# Antibody Fv variants against OmpR

The target was the transcriptional regulatory protein OmpR from Pseudomonadota, possibly a single domain of it.

Target sequence: MITLGGSDYRTLQALVMHPHRPLSRDFLLDCAFGRHGAANDRAIDVCISRLRAHLDTRARPSPLIRTVRNEGYMLAADVVSVSV

Starting Fv, numbered sequentially along the heavy (HC) and light (LC) chains: VH: EVQLQESGPSLVKPSQTLSLTCSVTGDSIRILLLSWIRKFPGNKLEYMGYIFIEGYTNYHPSLKSRISITRDTSKNQYYLQLNSVTTEDTATYYCASNAGIVWGAGTTVTVSS VL: DIVLTQSPATLSVTPGDSVSLSCRASQSIDDFLHWYQQKSHESPRLLIKYASQSLSGIPSRFSGSGSGTDFTLSINSVETEDFGMYFCQQADNPPPTFGGGTKLEIK

Backbone model:
């Protein structure tokens, strides 16, 4: 079982609660650390790196968390499928 | 593709524990977050809580003293337990994936003496 | 918790009419507002995400608008299959909350 720290958990929560929507680093920083936390964009990149290490497996066809160029990070569209 | 189906008792007596199962068919590895949502008589919806793929849970504050959401990955099943039920817990219970993108069919539970 | 107020509670229409359903939030939620349809004996179905974004497989007669606190779901030329309940849901702050619903029924 993988245990996530508080900021990593809140980052994952934001991604999962906004499926198919790129979330900016500023938005994720606010979710993970609060409005008055450190304004350090690298903190979110580190959170994302840790989340990828915990969640992605070699058996998956694609990563769960995508970097969206110039927009931030997004939960991948293929995480949830609607059955016919 | 992922399909969700709730199962469990349709009648529970007050003060007992309501236990429901959400069965997943299809590729269960695609579910990052599984939620329980209920609809009361009168069509009011309440988001009860959820469990993340790694087992971390989050519960509605009004329920956190008596709710438990768990999973069994070997069976592709998720569970809701609601302790000490009252007639106010009579509702249709749904499981839903990833903030409501896919919903189960729902199961109606009546709490009555 | 963010309170969502839907109006009207019930809307009686004839097929072919165009209608608008209102959802008002107790505080700004930007565009983090989703619309669901629930027909009798069915589970909820996502119609519109993020206030105005359409989804594949949803008829084009459904559209959404608004941001901040005032949101509208529009149905152009209601069909008989559209009767049922419509709920808005905010996704801005946990816990997610739902409006009380609007019942769309045949006149």
């Amino acid at each position: 079982m993988i245990t996530l720290g508080g900021s990593d958990y809140r980052t994952l929560q934001a991604l999962v609660m906004h499926p198919h929507r790129p979330l900016s680093r500023d938005f994720l920083l606010d979710c993970a650390f609060g409005r008055h936390g450190a304004a350090n964009d690298r903190a979110i990149d580190v959170c994302i790196s840790r989340l990828r290490a915990h969640l992605d497996t070699r058996a998956r066809p694609s990563p769960l968390i995508r970097t969206v160029r110039n927009e931030g990070y997004m939960l991948a569209a293929d995480v949830v499928s609607v059955s016919v | 593709e992922v399909q969700l189906q709730e199962s469990g008792p349709s009648l529970v007596k007050p003060s007992q524990t309501l236990s429901l199962t959400c069965s997943v068919t299809g590729d269960s590895i695609r579910i990052l977050l599984l939620s329980w949502i209920r609809k009361f008589p009168g069509n009011k919806l309440e988001y009860m809580g959820y469990i993340f793929i790694e087992g971390y849970t989050n519960y509605h504050p009004s329920l956190k003293s008596r709710i438990s959401i768990t999973r069994d990955t070997s069976k592709n099943q998720y569970y809701l337990q609601l302790n000490s039920v009252t007639t106010e817990d009579t509702a249709t219970y749904y499981c839903a994936s990833n903030a409501g993108i896919v919903w189960g069919a729902g199961t109606t539970v009546t709490v009555s003496s | 918790d963010i309170v969502l107020t839907q109006s009207p509670a019930t809307l009686s229409v004839t097929p072919g009419d165009s209608v608008s359903l209102s959802c008002r939030a107790s505080q700004s939620i930007d565009d983090f507002l989703h619309w669901y349809q629930q027909k009798s004996h069915e589970s909820p179905r996502l119609l519109i995400k993020y206030a105005s974004q359409s989804l594949s497989g949803i008829p084009s007669r459904f559209s959404g608008s608004g941001s901040g606190t005032d949101f509208t779901l529009s149905i152009n030329s209601v069909e008989t299959e559209d009767f049922g309940m419509y709920f808005c849901q905010q996704a801005d702050n946990p816990p997610p909350t739902f409006g009380g619903g609007t019942k769309l029924e045949i006149k």

All structures, and every gain, loss or tie described here, were computed rather than measured.

## The first and second CDR loops

Round 1 tested HC R30V + Y50K. The starting design had no reliable pose, so neither old residue had assignable contacts. The predicted effect was negative. The variant also lacked a dependable pose, leaving the result unexplained.

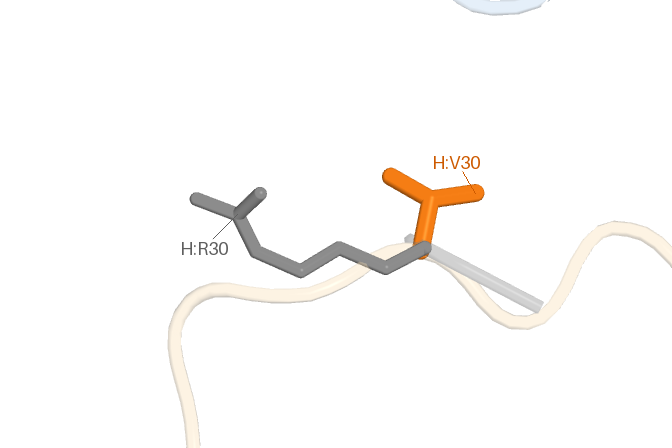
HC R30V, with the old binder laid onto the new pose and no target residue near enough to draw; close-ups show old side chains in gray, new ones in orange and target residues in blue. Dashes in these pictures mark polar contacts in a single prediction; the text counts only contacts that most of the models share.

Round 2 applied HC F52D + E54F and LC D30R to the same start, again without known contacts. The variant was a better predicted binder and became the template. HC Phe54 packed against target Ile2, Leu4, Leu12, His54 and Leu55 (residues without a chain label are the target's). HC Asp52 grazed Tyr9 and Leu12, and LC Arg30 lay against Phe27. An aromatic ring plausibly suited the largely aliphatic patch better than a carboxylate, although no change was tested alone.

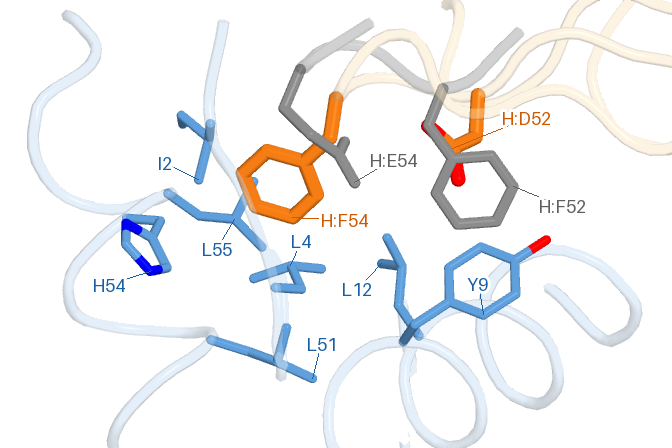
HC E54F + F52D with target Ile2, Leu4, Tyr9, Leu12, Leu51, His54 and Leu55.

## The CDR-H2 face and its neighbours

Round 3 introduced HC Y50F + Y56F and LC P96F. HC Tyr50 had hydrogen-bonded to Gln13 and packed on Met17, which LC Pro96 brushed. HC Tyr56 had bonded to the backbone of Ile2 and Leu4 and rested on Leu4 and Tyr9. The predicted effect was neutral, and the template was kept. In a shifted pose, HC Phe50 and LC Phe96 met Met17, while HC Phe56 covered Leu4, Tyr9 and Leu12. Added packing may have offset the lost hydrogen bonds.

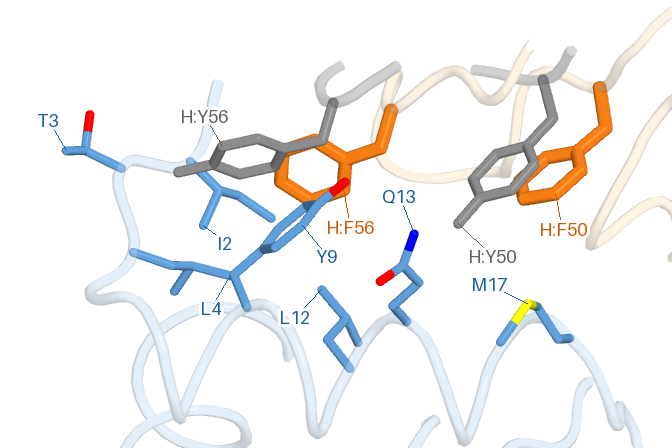
HC Y56F + Y50F with target Ile2, Thr3, Leu4, Tyr9, Leu12, Gln13 and Met17.

Round 4 combined HC L33P + F54P with LC A91T. HC Leu33 had touched Val16, HC Phe54 had occupied the aliphatic patch, and the LC Ala91 backbone had bonded to His18. The modelled interface deteriorated sharply, and no reliable pose remained. The prolines may have removed packing and strained the loops.

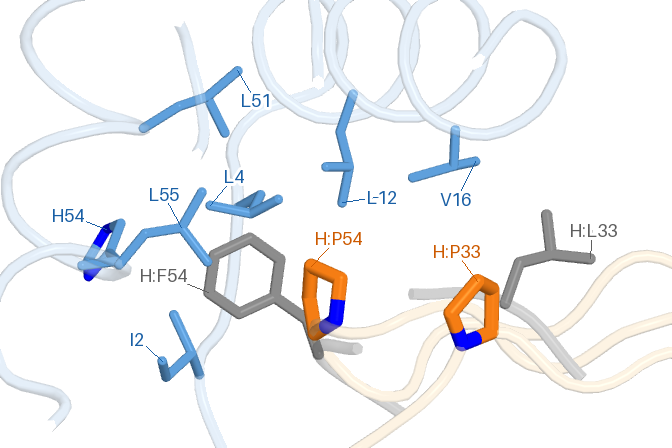
HC F54P + L33P laid onto the earlier pose, with target Ile2, Leu4, Leu12, Val16, Leu51, His54 and Leu55.

Round 5 made HC Y50I + F54Y + N98F, altering the Gln13 and Met17 contact, the ring in the patch and a residue that skimmed Pro19, respectively. This was a poorer predicted binder with an uncertain pose. Placing a hydroxyl among leucines was one possible cost.

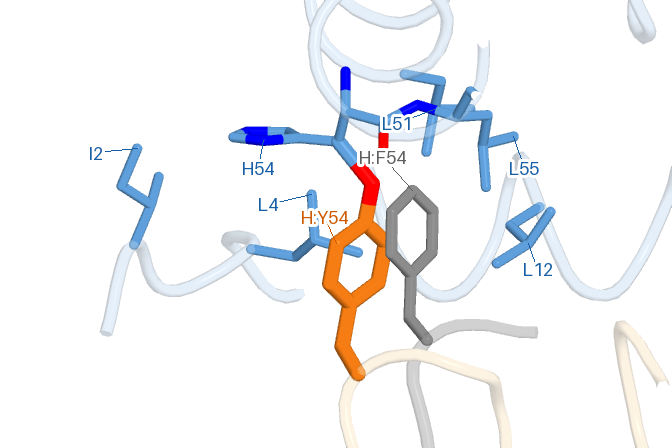
HC F54Y with target Ile2, Leu4, Leu12, Leu51, His54 and Leu55.

Round 6 tried HC I29S + D52N + Y56L. HC Ile29 had only brushed Arg60, and HC Asp52 Tyr9 and Leu12, whereas HC Tyr56 had held its backbone bonds and packing. The predicted effect was negative, with no trustworthy pose to interpret.

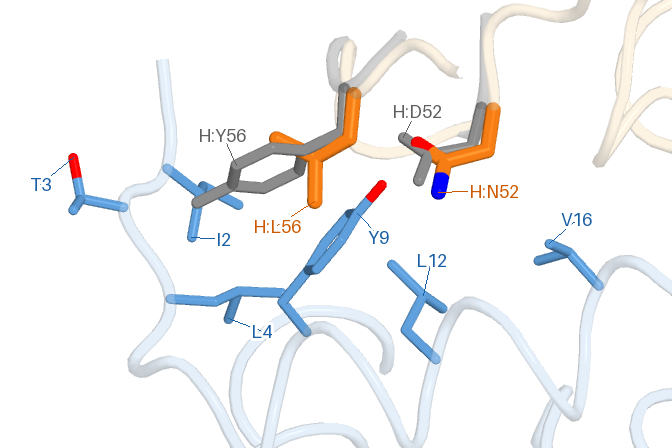
HC Y56L + D52N laid onto the earlier pose, with target Ile2, Thr3, Leu4, Tyr9, Leu12 and Val16.

Round 7 made HC I29S + Y56L on the same template, replacing the same Arg60 contact and tyrosine but retaining HC Asp52. The modelled interface improved, and this became the template. HC Leu56 packed on Leu4 and Tyr9, and HC Ser29 grazed Ala77. The pose shifted, bringing HC Leu32 onto Pro19 and Ala76 and drawing HC Phe54 away from Leu4 and His54. The tyrosine's hydrogen bonds thus seemed dispensable. The comparison also traced the loss in round 6 to HC D52N, although the light contacts of HC Asp52 did not explain why.

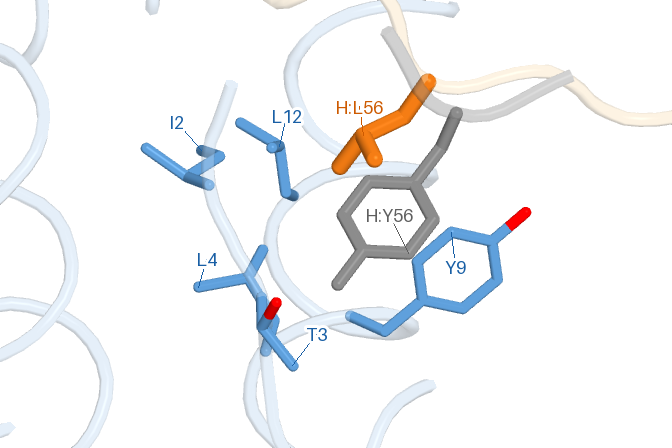
HC Y56L with target Ile2, Thr3, Leu4, Tyr9 and Leu12.

Round 8 restored three starting residues through HC F54E + L56Y and LC R30D. HC Phe54 had packed on Leu12, Leu55 and Leu64, and HC Leu56 on Leu4 and Tyr9. LC Arg30 had touched Phe27 and formed a salt bridge with target Asp30. The variant was a much poorer predicted binder, without a credible pose. It probably suffered from putting one carboxylate at a hydrophobic patch and another beside an acidic residue.

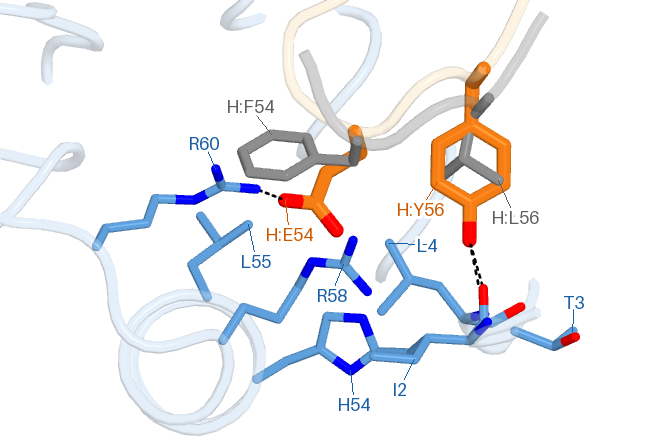
HC F54E + L56Y with target Ile2, Thr3, Leu4, His54, Leu55, Arg58 and Arg60.

Round 9 examined HC L32G + F54P. HC Leu32 had spanned Pro19, His20, Leu75, Ala76 and Ala77, and HC Phe54 its three leucines. The predicted effect was strongly negative. The pose became unreliable, perhaps because two substantial nonpolar contacts were cut back together.

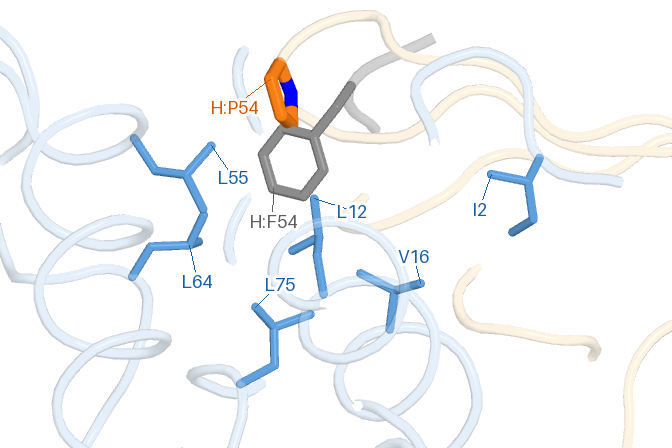
HC F54P with target Ile2, Leu12, Val16, Leu55, Leu64 and Leu75.

## Contacts around target Pro19 and Phe27

Round 10 paired HC N98Y with LC D92W, whose old residues had packed on Pro19 and grazed Phe27, respectively. The modelled interface was about as good as before, so the template stayed. HC Tyr98 reached Met17, His18 and Pro19, and LC Trp92 lay on Phe27 and Arg35. However, the pose moved and other contacts disappeared, including that of LC Arg30 with Phe27, possibly cancelling the gains.

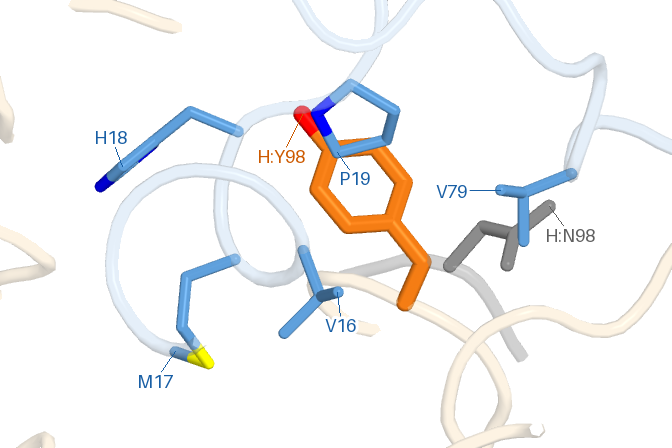
HC N98Y with target Val16, Met17, His18, Pro19 and Val79.

Round 11 tested HC R30T + F54Y and LC F32I. HC Arg30 had just reached Asp78, HC Phe54 had sat among the leucines, and LC Phe32 had covered His18, Leu23 and Phe27. A far poorer predicted binder resulted, with no dependable pose. Either the added hydroxyl at HC 54 or the missing LC ring could have contributed.

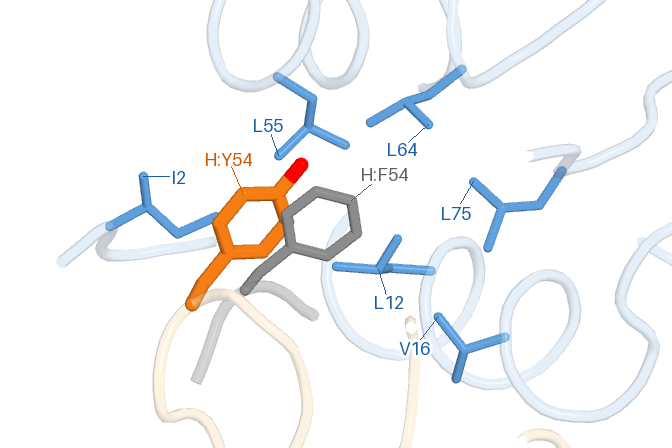
HC F54Y laid onto the earlier pose, with target Ile2, Leu12, Val16, Leu55, Leu64 and Leu75.

Round 12 introduced HC S29A + L32F and LC Y50F. HC Ser29 had skimmed Ala77, and HC Leu32 had fitted against Pro19 and its neighbours. LC Tyr50 had bonded to His18 and packed on His18 and Arg21. The modelled interface deteriorated markedly, leaving the pose uncertain. Crowding at HC 32 and loss of the His18 bond were both plausible causes.

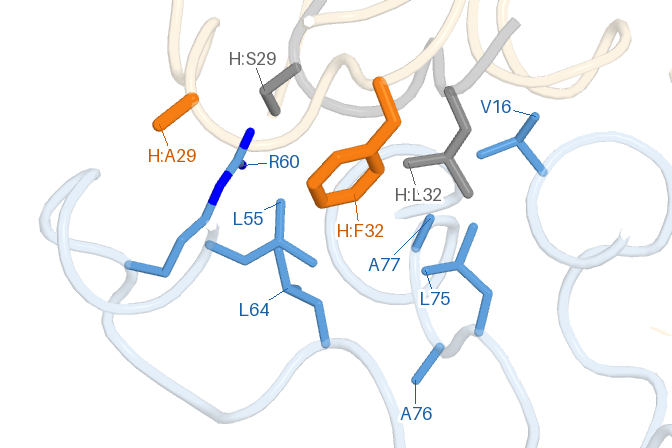
HC L32F + S29A with target Val16, Leu55, Arg60, Leu64, Leu75, Ala76 and Ala77.

Round 13 made HC D52N + A99S, where HC Asp52 had rested on Val16 and HC Ala99 had brushed Met17 and Pro19. The predicted effect was strongly negative, and no pose could be trusted. This agreed with the earlier cost of HC Asn52, though the serine's share was unknown.

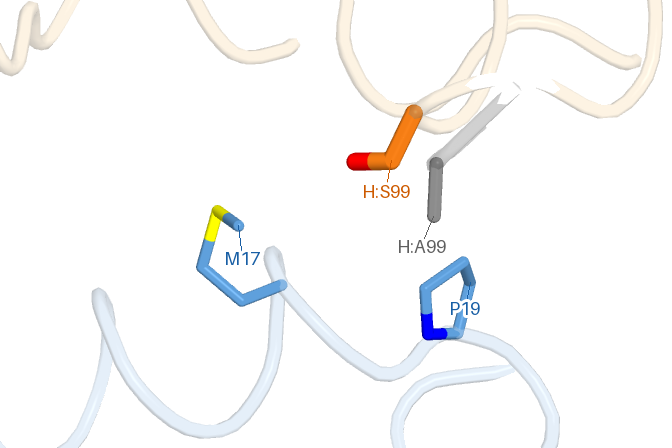
HC A99S laid onto the earlier pose, with target Met17 and Pro19.

## The light-chain edge and the third CDR loops

Round 14 combined HC N58D with LC R30I. HC Asn58 had lightly touched Tyr9 and Gln13, while LC Arg30 had engaged Phe27 and Asp30. The variant was a much poorer predicted binder and had no reliable pose. Isoleucine could not preserve the salt bridge, a likely but unisolated cause.

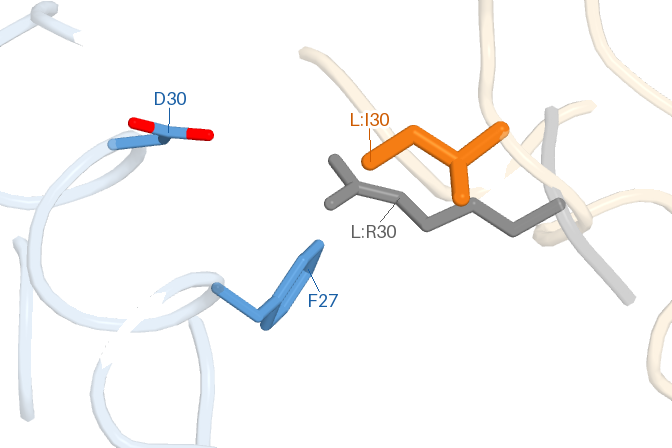
LC R30I with target Phe27 and Asp30.

Round 15 tried HC A99L and LC D92Y, replacing marginal contacts with Met17 and Pro19, and with Phe27, respectively. The modelled interface improved, and both changes entered the template. HC Leu99 packed on Met17. LC Tyr92 lay against Phe27, Asp30 and Arg35 and hydrogen-bonded to the latter two, while the LC Ser28 backbone gained a bond to Arg35. Tyrosine may have suited this mixed surface by adding bonds not seen with tryptophan in round 10, although the HC changes also differed.

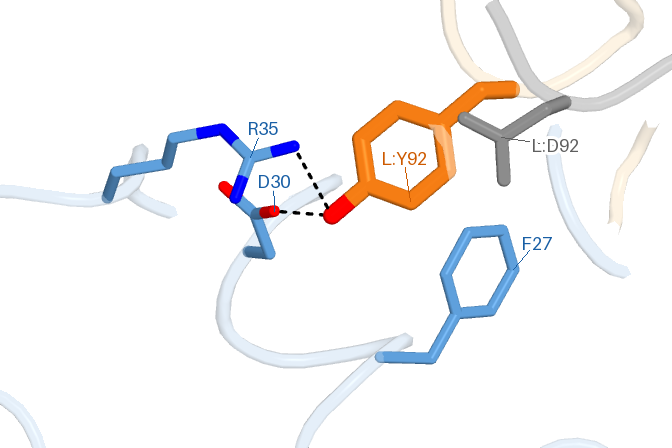
LC D92Y with target Phe27, Asp30 and Arg35.

Round 16 tested HC N98T and LC A91T. HC Asn98 had by then no stable contact, and LC Ala91 still bonded to His18 through its backbone. The predicted effect was neutral, and neither change was kept. HC Thr98 touched Pro19, and LC Thr91 retained the bond while reaching Met17. Losses elsewhere, including HC Leu99 on Met17 and a salt bridge from LC Arg30 to Asp26, may have balanced these additions.

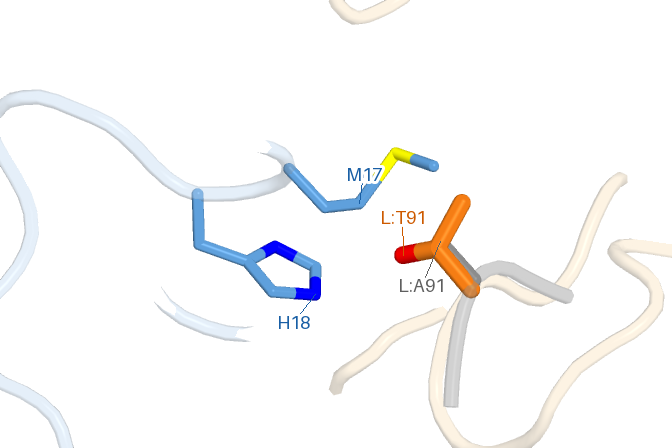
LC A91T with target Met17 and His18.

## The complete interface

The best design came from round 15 and carried HC I29S + F52D + E54F + Y56L + A99L and LC D30R + D92Y. It was a far better predicted binder than the start, with moderate confidence in its modelled interface.

Final Fv: VH: EVQLQESGPSLVKPSQTLSLTCSVTGDSSRILLLSWIRKFPGNKLEYMGYIDIFGLTNYHPSLKSRISITRDTSKNQYYLQLNSVTTEDTATYYCASNLGIVWGAGTTVTVSS VL: DIVLTQSPATLSVTPGDSVSLSCRASQSIRDFLHWYQQKSHESPRLLIKYASQSLSGIPSRFSGSGSGTDFTLSINSVETEDFGMYFCQQAYNPPPTFGGGTKLEIK

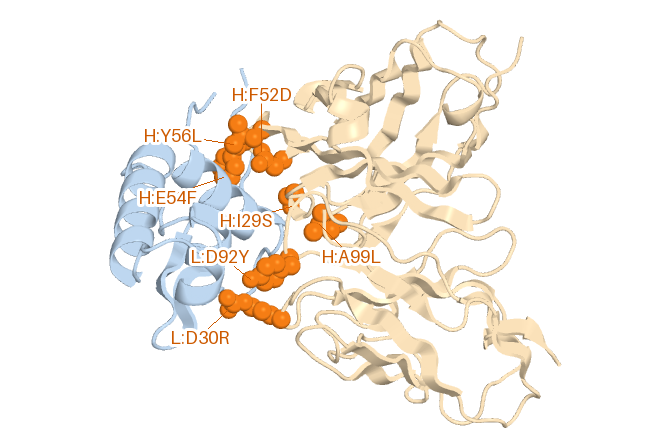
The whole final complex, with the target in pale blue, the binder in pale orange and side chains differing from the start as orange spheres.

On the heavy chain, the predictions favored nonpolar side chains: HC Phe54 against Ile2, Leu12, Leu55 and Leu64, and leucines at HC 32, 33, 56 and 99 against Pro19, Val16, Tyr9 and Met17. HC Tyr50 added a hydrogen bond to Gln13.

On the light chain, they favored complementary charges and aromatic rings. LC Arg30 paired with Asp26 and Asp30, and LC Asp31 with Arg21. LC Phe32 covered His18, Arg21, Leu23 and Phe27, while LC Tyr50 and LC Tyr92 combined packing with hydrogen bonds to His18 and to Asp30 and Arg35, respectively.

The clearest change to avoid was HC D52N. The predictions also disfavored every variant that replaced HC Phe54, HC Leu32 or LC Arg30, and those that replaced LC Phe32 or LC Tyr50, though each carried other changes too. Extra contacts brought no predicted gain in the variants that traded away existing ones to make them.